A proline set into a helix, with a phenylalanine and an arginine about a turn to either side, marks this site on a hemerythrin-like domain-containing protein from Pseudomonadota. The binder is an 80-residue minibinder that meets the site with its first and third helices. All structures and binding changes described here are computed predictions, not measurements.

Target sequence: MKRAPFLLPLSREHHTALSLARRCERAAQAGDAALIAASCEEAVNALAGHLKSHFATEENSLLPLLQNAAQQPLVERTLAEHRQLQELHAGLLRHDATSLEAFGKTMIAHVRFEERELFPAIEASL

Starting binder: SREDERLKRIMVREARKAIRALKKAIKATRDPELKREAIGYVRAYRRVLAGRGRRSADSVIHDLTNLFIRSFQLILEIRQ

This is the structural model for those sequences.
């Protein structure tokens, strides 16, 4: 089944987020200080920019569509994972390799959760 | 970019469908508050569509996405 058209912009943003997350993971694993610093700065800029906008759209517009009690664990997981990613901000500012790897791994898992579980639940509510 | 322009075209098409659905809902509903809200969305959609040539594709897509999601909740409520 095809993705609902109004979710296509968010799915495109997920593709961008995955590309960034993979670069962050690779930089941390390579252990190259210059790559780690550059990738941390890229992640900080994303959290302040397009990820902030992306999370706001999900939290303010998308999650309210899930009104069913059975769907509330999906809402809570989304909010928790957004907080978890935002909590890495301080370590990313310090160019901490552990924070950079956690950002990459957490973002990949989060995007997969949204595409495989959250978005189908939203589409089923239509 | 080319992908951005393609997505913008999809969202413009969906916005036009949403406007038609909202107009149908405006005609059908007897609730004056739901009617006022639906009219507000039609106006907001028209404003974004009219100005889209002067804005980046990303900005237009962002606004249409939020309008679509919010107005969809209203359309579902009216269908009840």
């Amino acid at each position: 089944m095809k993705r609902a058209p109004f979710l296509l912009p968010l799915s495109r943003e997920h593709h961008t987020a995955l590309s960034l997350a993979r670069r962050c993971e690779r930089a941390a694993q390579a252990g190259d200080a210059a790559l780690i610093a550059a990738s941390c700065e890229e992640a900080v800029n994303a959290l302040a920019g397009h990820l902030k906008s992306h999370f706001a759209t999900e939290e303010n517009s998308l999650l309210p569509l899930l009104q069913n009690a059975a769907q509330q664990p999906l809402v809570e997981r989304t909010l928790a994972e957004h907080r978890q990613l935002q909590e890495l901000h301080a370590g990313l500012l310090r160019h901490d390799a552990t924070s950079l790897e956690a950002f990459g791994k957490t973002m990949i898992a989060h995007v997969r959760f949204e595409e495989r579980e959250l978005f189908p639940a939203i589409e089923a509510s239509l | 970019s080319r992908e951005d322009e393609r997505l913008k075209r999809i969202m413009v098409r969906e916005a036009r469908k949403a406007i038609r659905a909202l107009k149908k809902a405006i005609k059908a509903t007897r609730d004056p508050e739901l009617k006022r809200e639906a009219i507000g969305y039609v106006r907001a959609y028209r404003r974004v569509l009219a100005g889209r040539g002067r804005r980046s594709a990303d900005s237009v897509i962002h606004d249409l996405t939020n309008l679509f999601i919010r107005s969809f909740q209203l359309i579902l409520e009216i269908r009840q």

At the start, binder L7, M11, I61 and T65 surround that proline, target P9. Binder F68 and I69 lie against target F6, while binder D4 and D58 form salt bridges with target R12. Every edit is to the binder and is made on the best design so far.

## Step 1: E14G and N66Q

Together, E14G and N66Q are predicted to reduce affinity. Beforehand, binder E14 in helix 1 rests on target P5, and binder N66 in helix 3 hydrogen-bonds to target S61. The variant cannot be placed reliably on the target. Glycine may loosen the helix, or the longer glutamine may misplace its amide. The starting design stays.

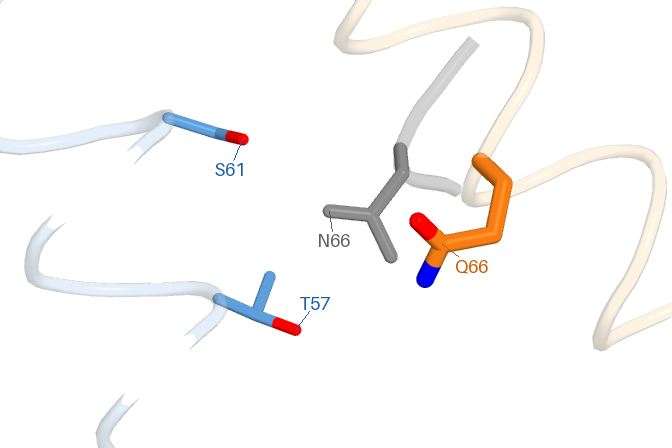
N66Q beside target T57 and S61, with the old side chain gray, the new one orange and target residues blue. Each close-up shows one of several predicted models, with close polar atoms joined by dashes; the text goes by what most predictions agree on, which may be fewer bonds.

## Step 2: I69L and R70L

For I69L with R70L, the predicted verdict is an equivalent binder. In helix 3, leucine at 69 keeps isoleucine's contacts with target F6, S61 and L62. Leucine at 70 trades a hydrogen bond to target S61 for simple packing. Much the same surface stays covered, and the pair is not kept.

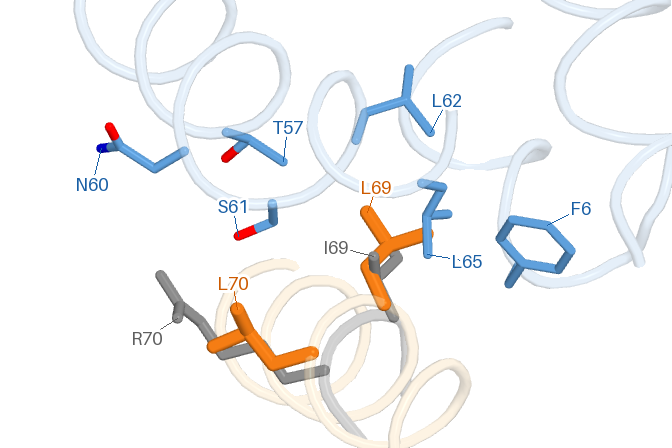
I69L and R70L with target F6, S61, L62 and their neighbors.

## Step 3: I69L and Q73A

With I69L and Q73A, the binder is expected to rank far above the best design so far. Binder L69 again meets target F6, S61 and L62. One turn along, alanine only grazes target L65, where glutamine packed, and binder R70 gains packing against target S61. A smaller residue at 73 may let helix 3 settle better, although Q73A is never tested alone. Both edits carry forward.

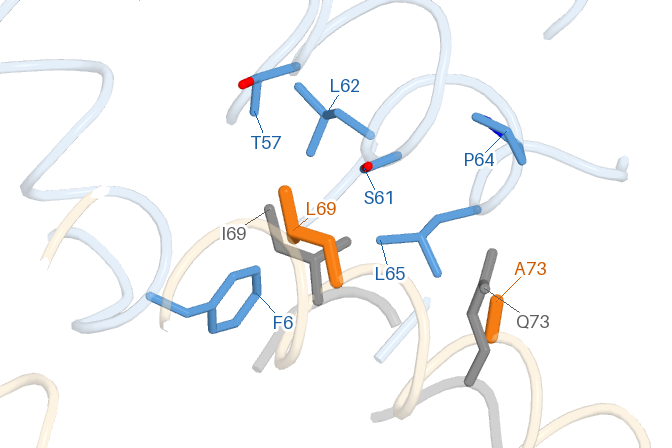
I69L and Q73A with target F6, S61, L62, P64 and L65.

## Step 4: I61N and H62Y

Against the best design so far, I61N with H62Y is predicted to be far weaker. Asparagine still touches target P9, but offers a polar amide to a nonpolar ring. Tyrosine hydrogen-bonds to target T57 and the backbone of target S53, residues that histidine only brushed.

Other contacts appear around target P5 and F6, but binder L7 and D58 lose target R12, and binder I10 loses target L8. The new hydrogen bonds apparently do not repay this rearrangement. Both edits are dropped.

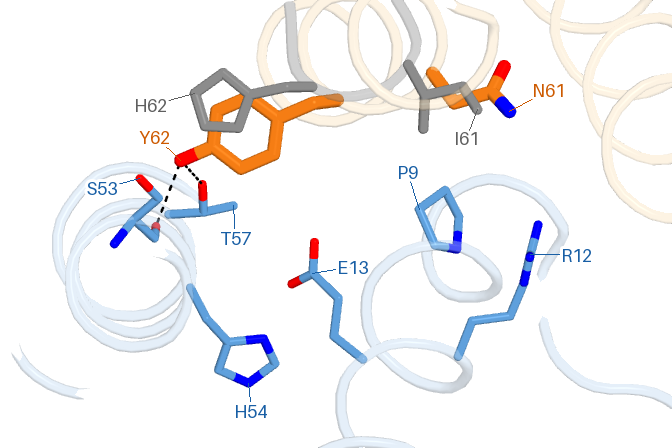
I61N and H62Y with target P9, R12, S53 and T57.

## Step 5: F68W and A73V

F68W with A73V is a strongly affinity-reducing change in the prediction. Tryptophan lies against target F6, as phenylalanine did, and valine presses on target L65, which alanine hardly reached. Both edits add bulk to the binding face of helix 3, which may keep it from seating well. Neither is kept.

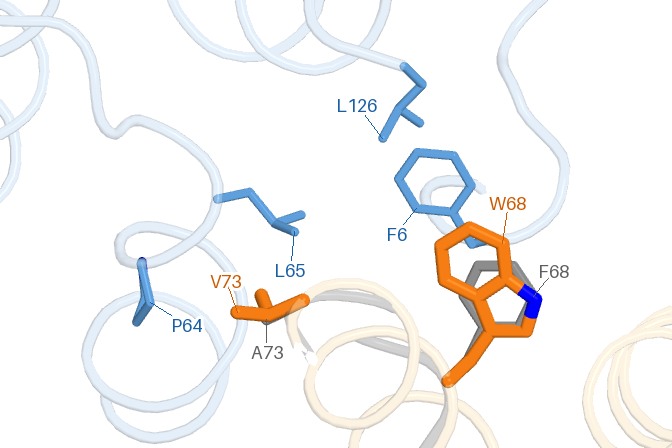
F68W and A73V with target F6, P64, L65 and L126.

## Step 6: L7A

The computed verdict on L7A is a severely impaired binder. In helix 1, binder L7 spans target L8, P9 and R12; with alanine, no dependable bound arrangement emerges. Because the edit comes alone, the loss belongs to this position. A methyl group is probably too short to cover the patch, and leucine stays.

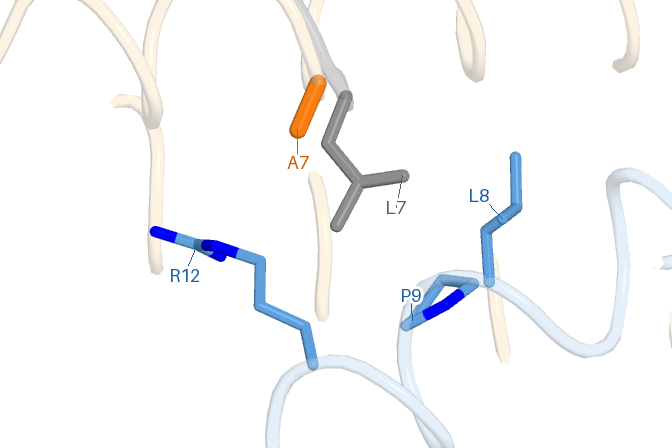
L7A facing target L8, P9 and R12.

## Step 7: F72K

With F72K, predicted binding ranks above the best design so far. Phenylalanine in helix 3 touches L126, the target's last residue, whereas lysine reaches both target L65 and L126. Lysine has a flexible hydrocarbon stem, which may fit this edge while leaving its charged tip in water. The edit carries forward.

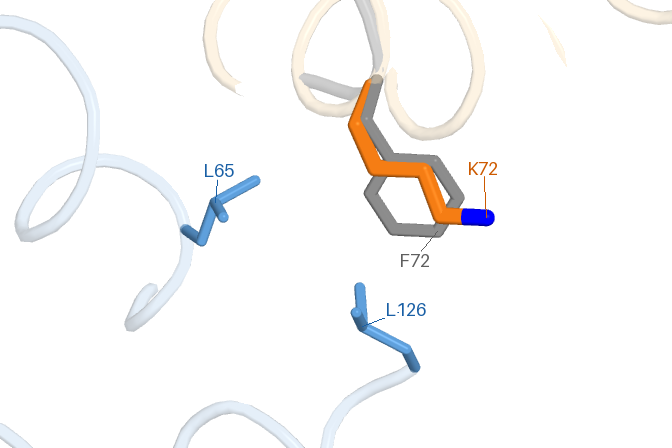
F72K beside target L65 and L126.

## Step 8: D4K and H62S

Compared with the best design so far, D4K with H62S is modelled as much weaker. In helix 1, the salt bridge to target R12 gives way to a lysine lying against that arginine, positive beside positive. In helix 3, serine loses histidine's faint contact with target S53 and T57. Repulsion is a plausible cause, though the two effects cannot be separated. The pair is discarded.

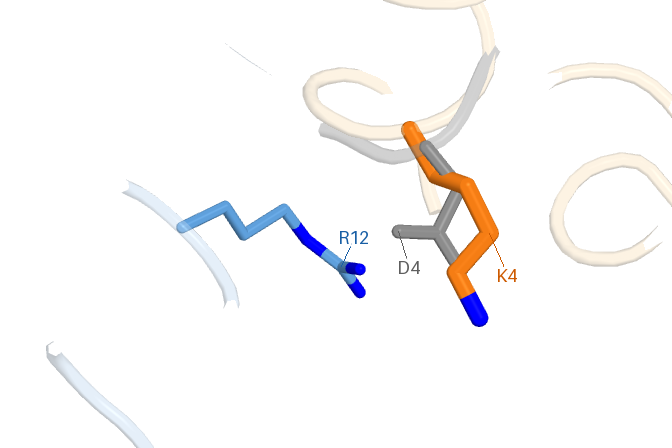
D4K next to target R12.

## Step 9: G53R and D58R

G53R with D58R is predicted to be roughly affinity-neutral. Binder position 53, in helix 2, has no lasting target contact either way. At 58, a like charge replaces the salt bridge to target R12, and helix 1 loses some packing on target L8 and P9. The contacts do not explain why this is tolerated. Neither edit is adopted.

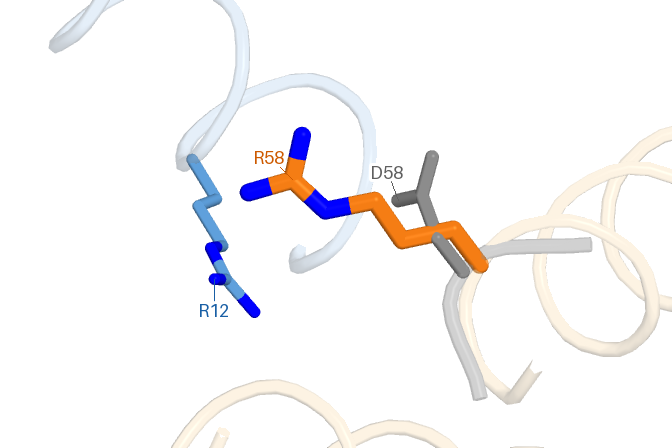
D58R next to target R12.

## Step 10: L7H and K72Y

For L7H with K72Y, the prediction is a greatly impaired binder. The edits replace the leucine on target L8, P9 and R12 and the lysine on target L65 and L126, and the resulting complex is too uncertain to read. A polar histidine ring may be a poor substitute for leucine, though tyrosine could contribute too. Both are set aside.

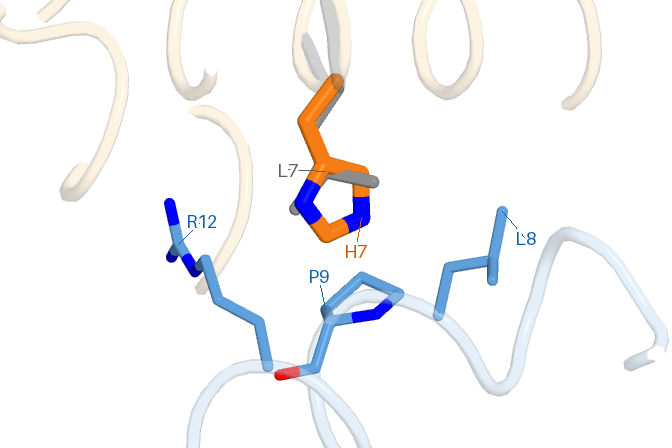
L7H, overlaid on the earlier design's pose, with target L8, P9 and R12.

## Step 11: E14K and L69V

With E14K and L69V, expected binding falls far below the best design so far. Binder E14 had rested on target P5, and binder L69 on target F6, S61 and L62; the variant has no trustworthy placement. Valine is shorter and less suited to helices than leucine, while lysine reverses the charge at 14. Either could matter, and neither is retained.

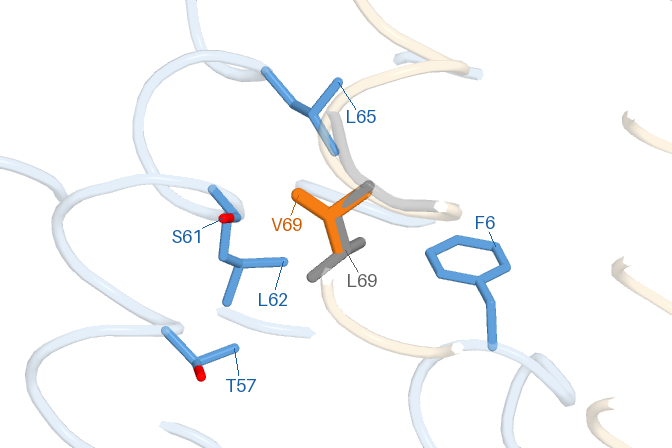
L69V, overlaid on the earlier design's pose, with target F6, S61 and L62.

## Step 12: L7N and L76F

Relative to the best design so far, L7N with L76F is computed to be far weaker. Binder L76, late in helix 3, had only skimmed target L65 and L126, and the new contacts are uncertain. Short, polar asparagine probably cannot replace leucine against target L8 and P9, although the larger ring at 76 may also cost something. The pair is dropped.

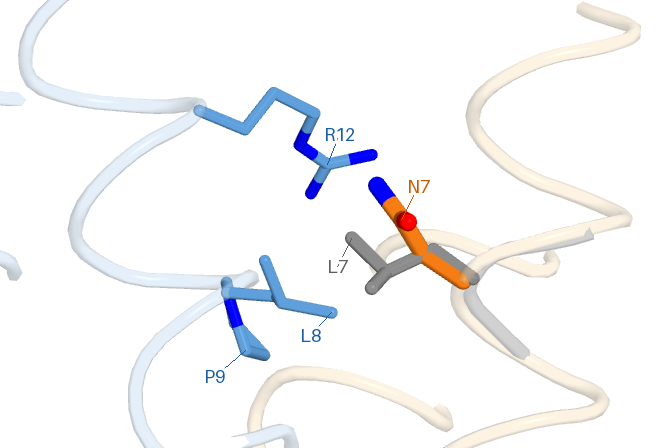
L7N, overlaid on the earlier design's pose, with target L8, P9 and R12.

## Step 13: L7F and N66S

L7F with N66S sharply reduces predicted affinity, leaving no well-defined complex. Phenylalanine is nonpolar, but its rigid ring may not fit where leucine meets target L8, P9 and R12. Serine may be too short for the hydrogen bonds that binder N66 makes to target T57 and S61. Neither edit goes forward.

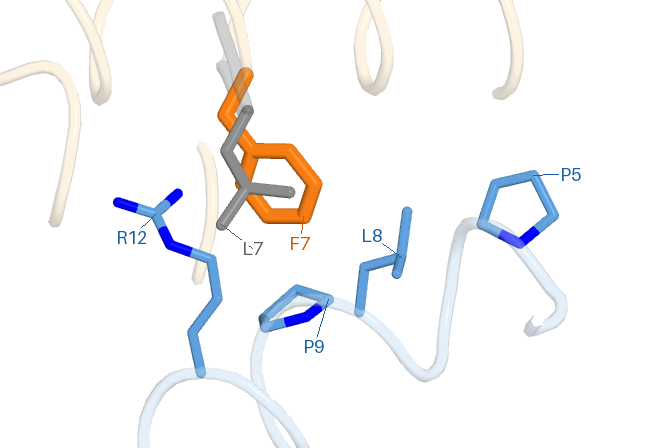
L7F with target P5, L8, P9 and R12.

## Step 14: T65K and F68V

The modelled verdict on T65K with F68V is a comparable binder. Where threonine made only glancing contacts, lysine lies along target P9, L10 and T57 and forms a salt bridge with target E13. Valine keeps the contact with target F6. Elsewhere, binder K72 and L76 gain packing, but binder M11 loses target F6, and binder N66 loses its hydrogen bond to target S61 and its packing on target T57. Gains and losses may cancel, and the edits are not kept.

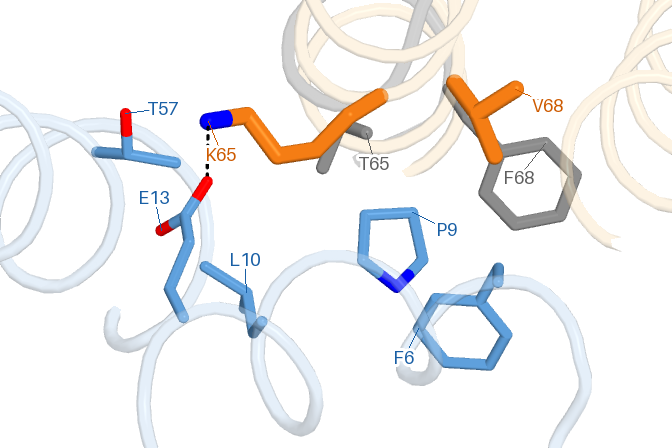
T65K and F68V with target F6, P9, L10, E13 and T57.

## Step 15: Y45L and L69M

With Y45L and L69M, the binder is predicted to outrank the best design so far. Methionine keeps leucine's contacts with target F6, S61 and L62 and also reaches target L10, perhaps because its unbranched chain extends deeper. Binder K72 leaves target L65 and L126, while binder A73 and L76 gain contacts around target P64 and Q67.

Binder position 45, in helix 2, makes no stable target contact before or after, but could act through the fold. Both edits carry forward.

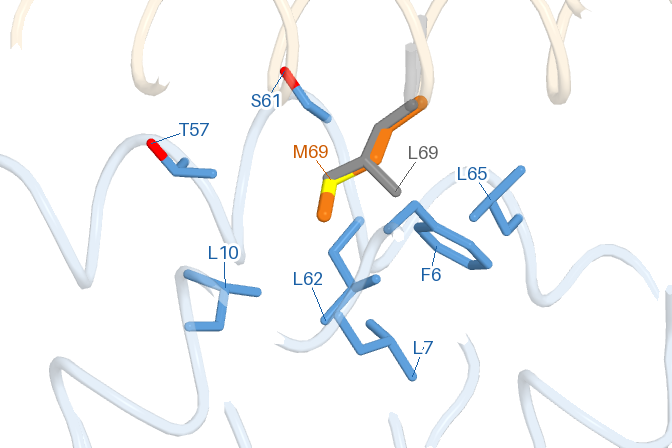
L69M among target F6, L10, S61, L62 and their neighbors.

## Step 16: I61V

Set against the best design so far, I61V is equivalent in predicted binding. Valine is one carbon smaller but still rests on target P9, suggesting that either branched, nonpolar side chain serves at this point in helix 3. Isoleucine stays.

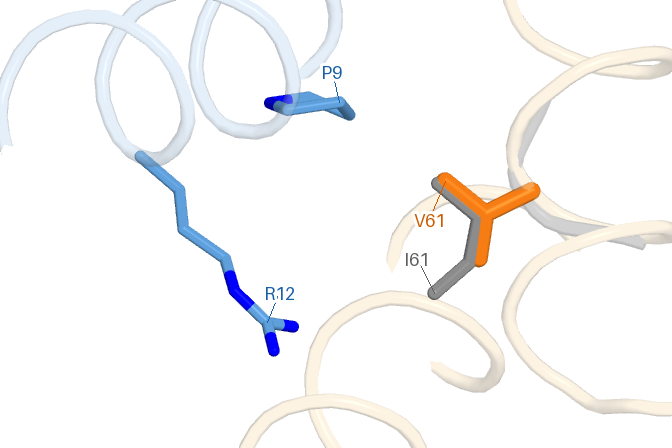
I61V beside target P9 and R12.

## What this target wants

The best design overall comes from step 15. It carries Y45L, L69M, F72K and Q73A, has a confidently modelled interface, and is predicted to bind far better than the start.

Final binder: SREDERLKRIMVREARKAIRALKKAIKATRDPELKREAIGYVRALRRVLAGRGRRSADSVIHDLTNLFMRSKALILEIRQ

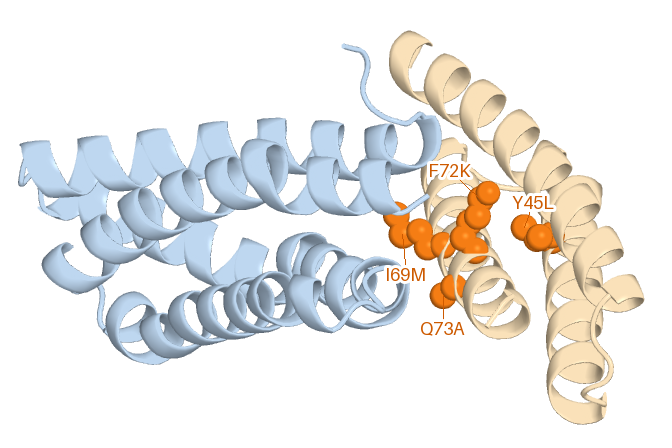
The final complex, with the target pale blue, the binder pale orange and side chains that differ from the start as orange spheres.

The predictions favor nonpolar cover for target P9, supplied by binder L7, M11 and an isoleucine or valine at 61. Leucine at 7 has the clearest support: every variant replacing it fares far worse, although only alanine is tested alone. Around this patch, the favored design keeps binder E14 on target P5, and binder D4 and D58 paired with target R12. Of those aspartates, D4 appears the less dispensable.

Along helix 3, the predictions favor a long, flexible, nonpolar residue at 69 that reaches target F6, L10 and L62. It is accompanied by binder F68 on target F6, and by binder N66 and R70 hydrogen-bonding to target S61. A small alanine at 73 sits against target P64, with its backbone and binder Q80 hydrogen-bonding to target Q67. Lysine is preferred to phenylalanine at 72, though it no longer packs against the target in the final complex.

The predictions disfavor shrinking binder L7. With less certainty, since these edits come in pairs, they also disfavor lysine at 4, glycine or lysine at 14, a polar residue at 61, replacing asparagine at 66, valine at 69, and extra bulk at 68 and 73.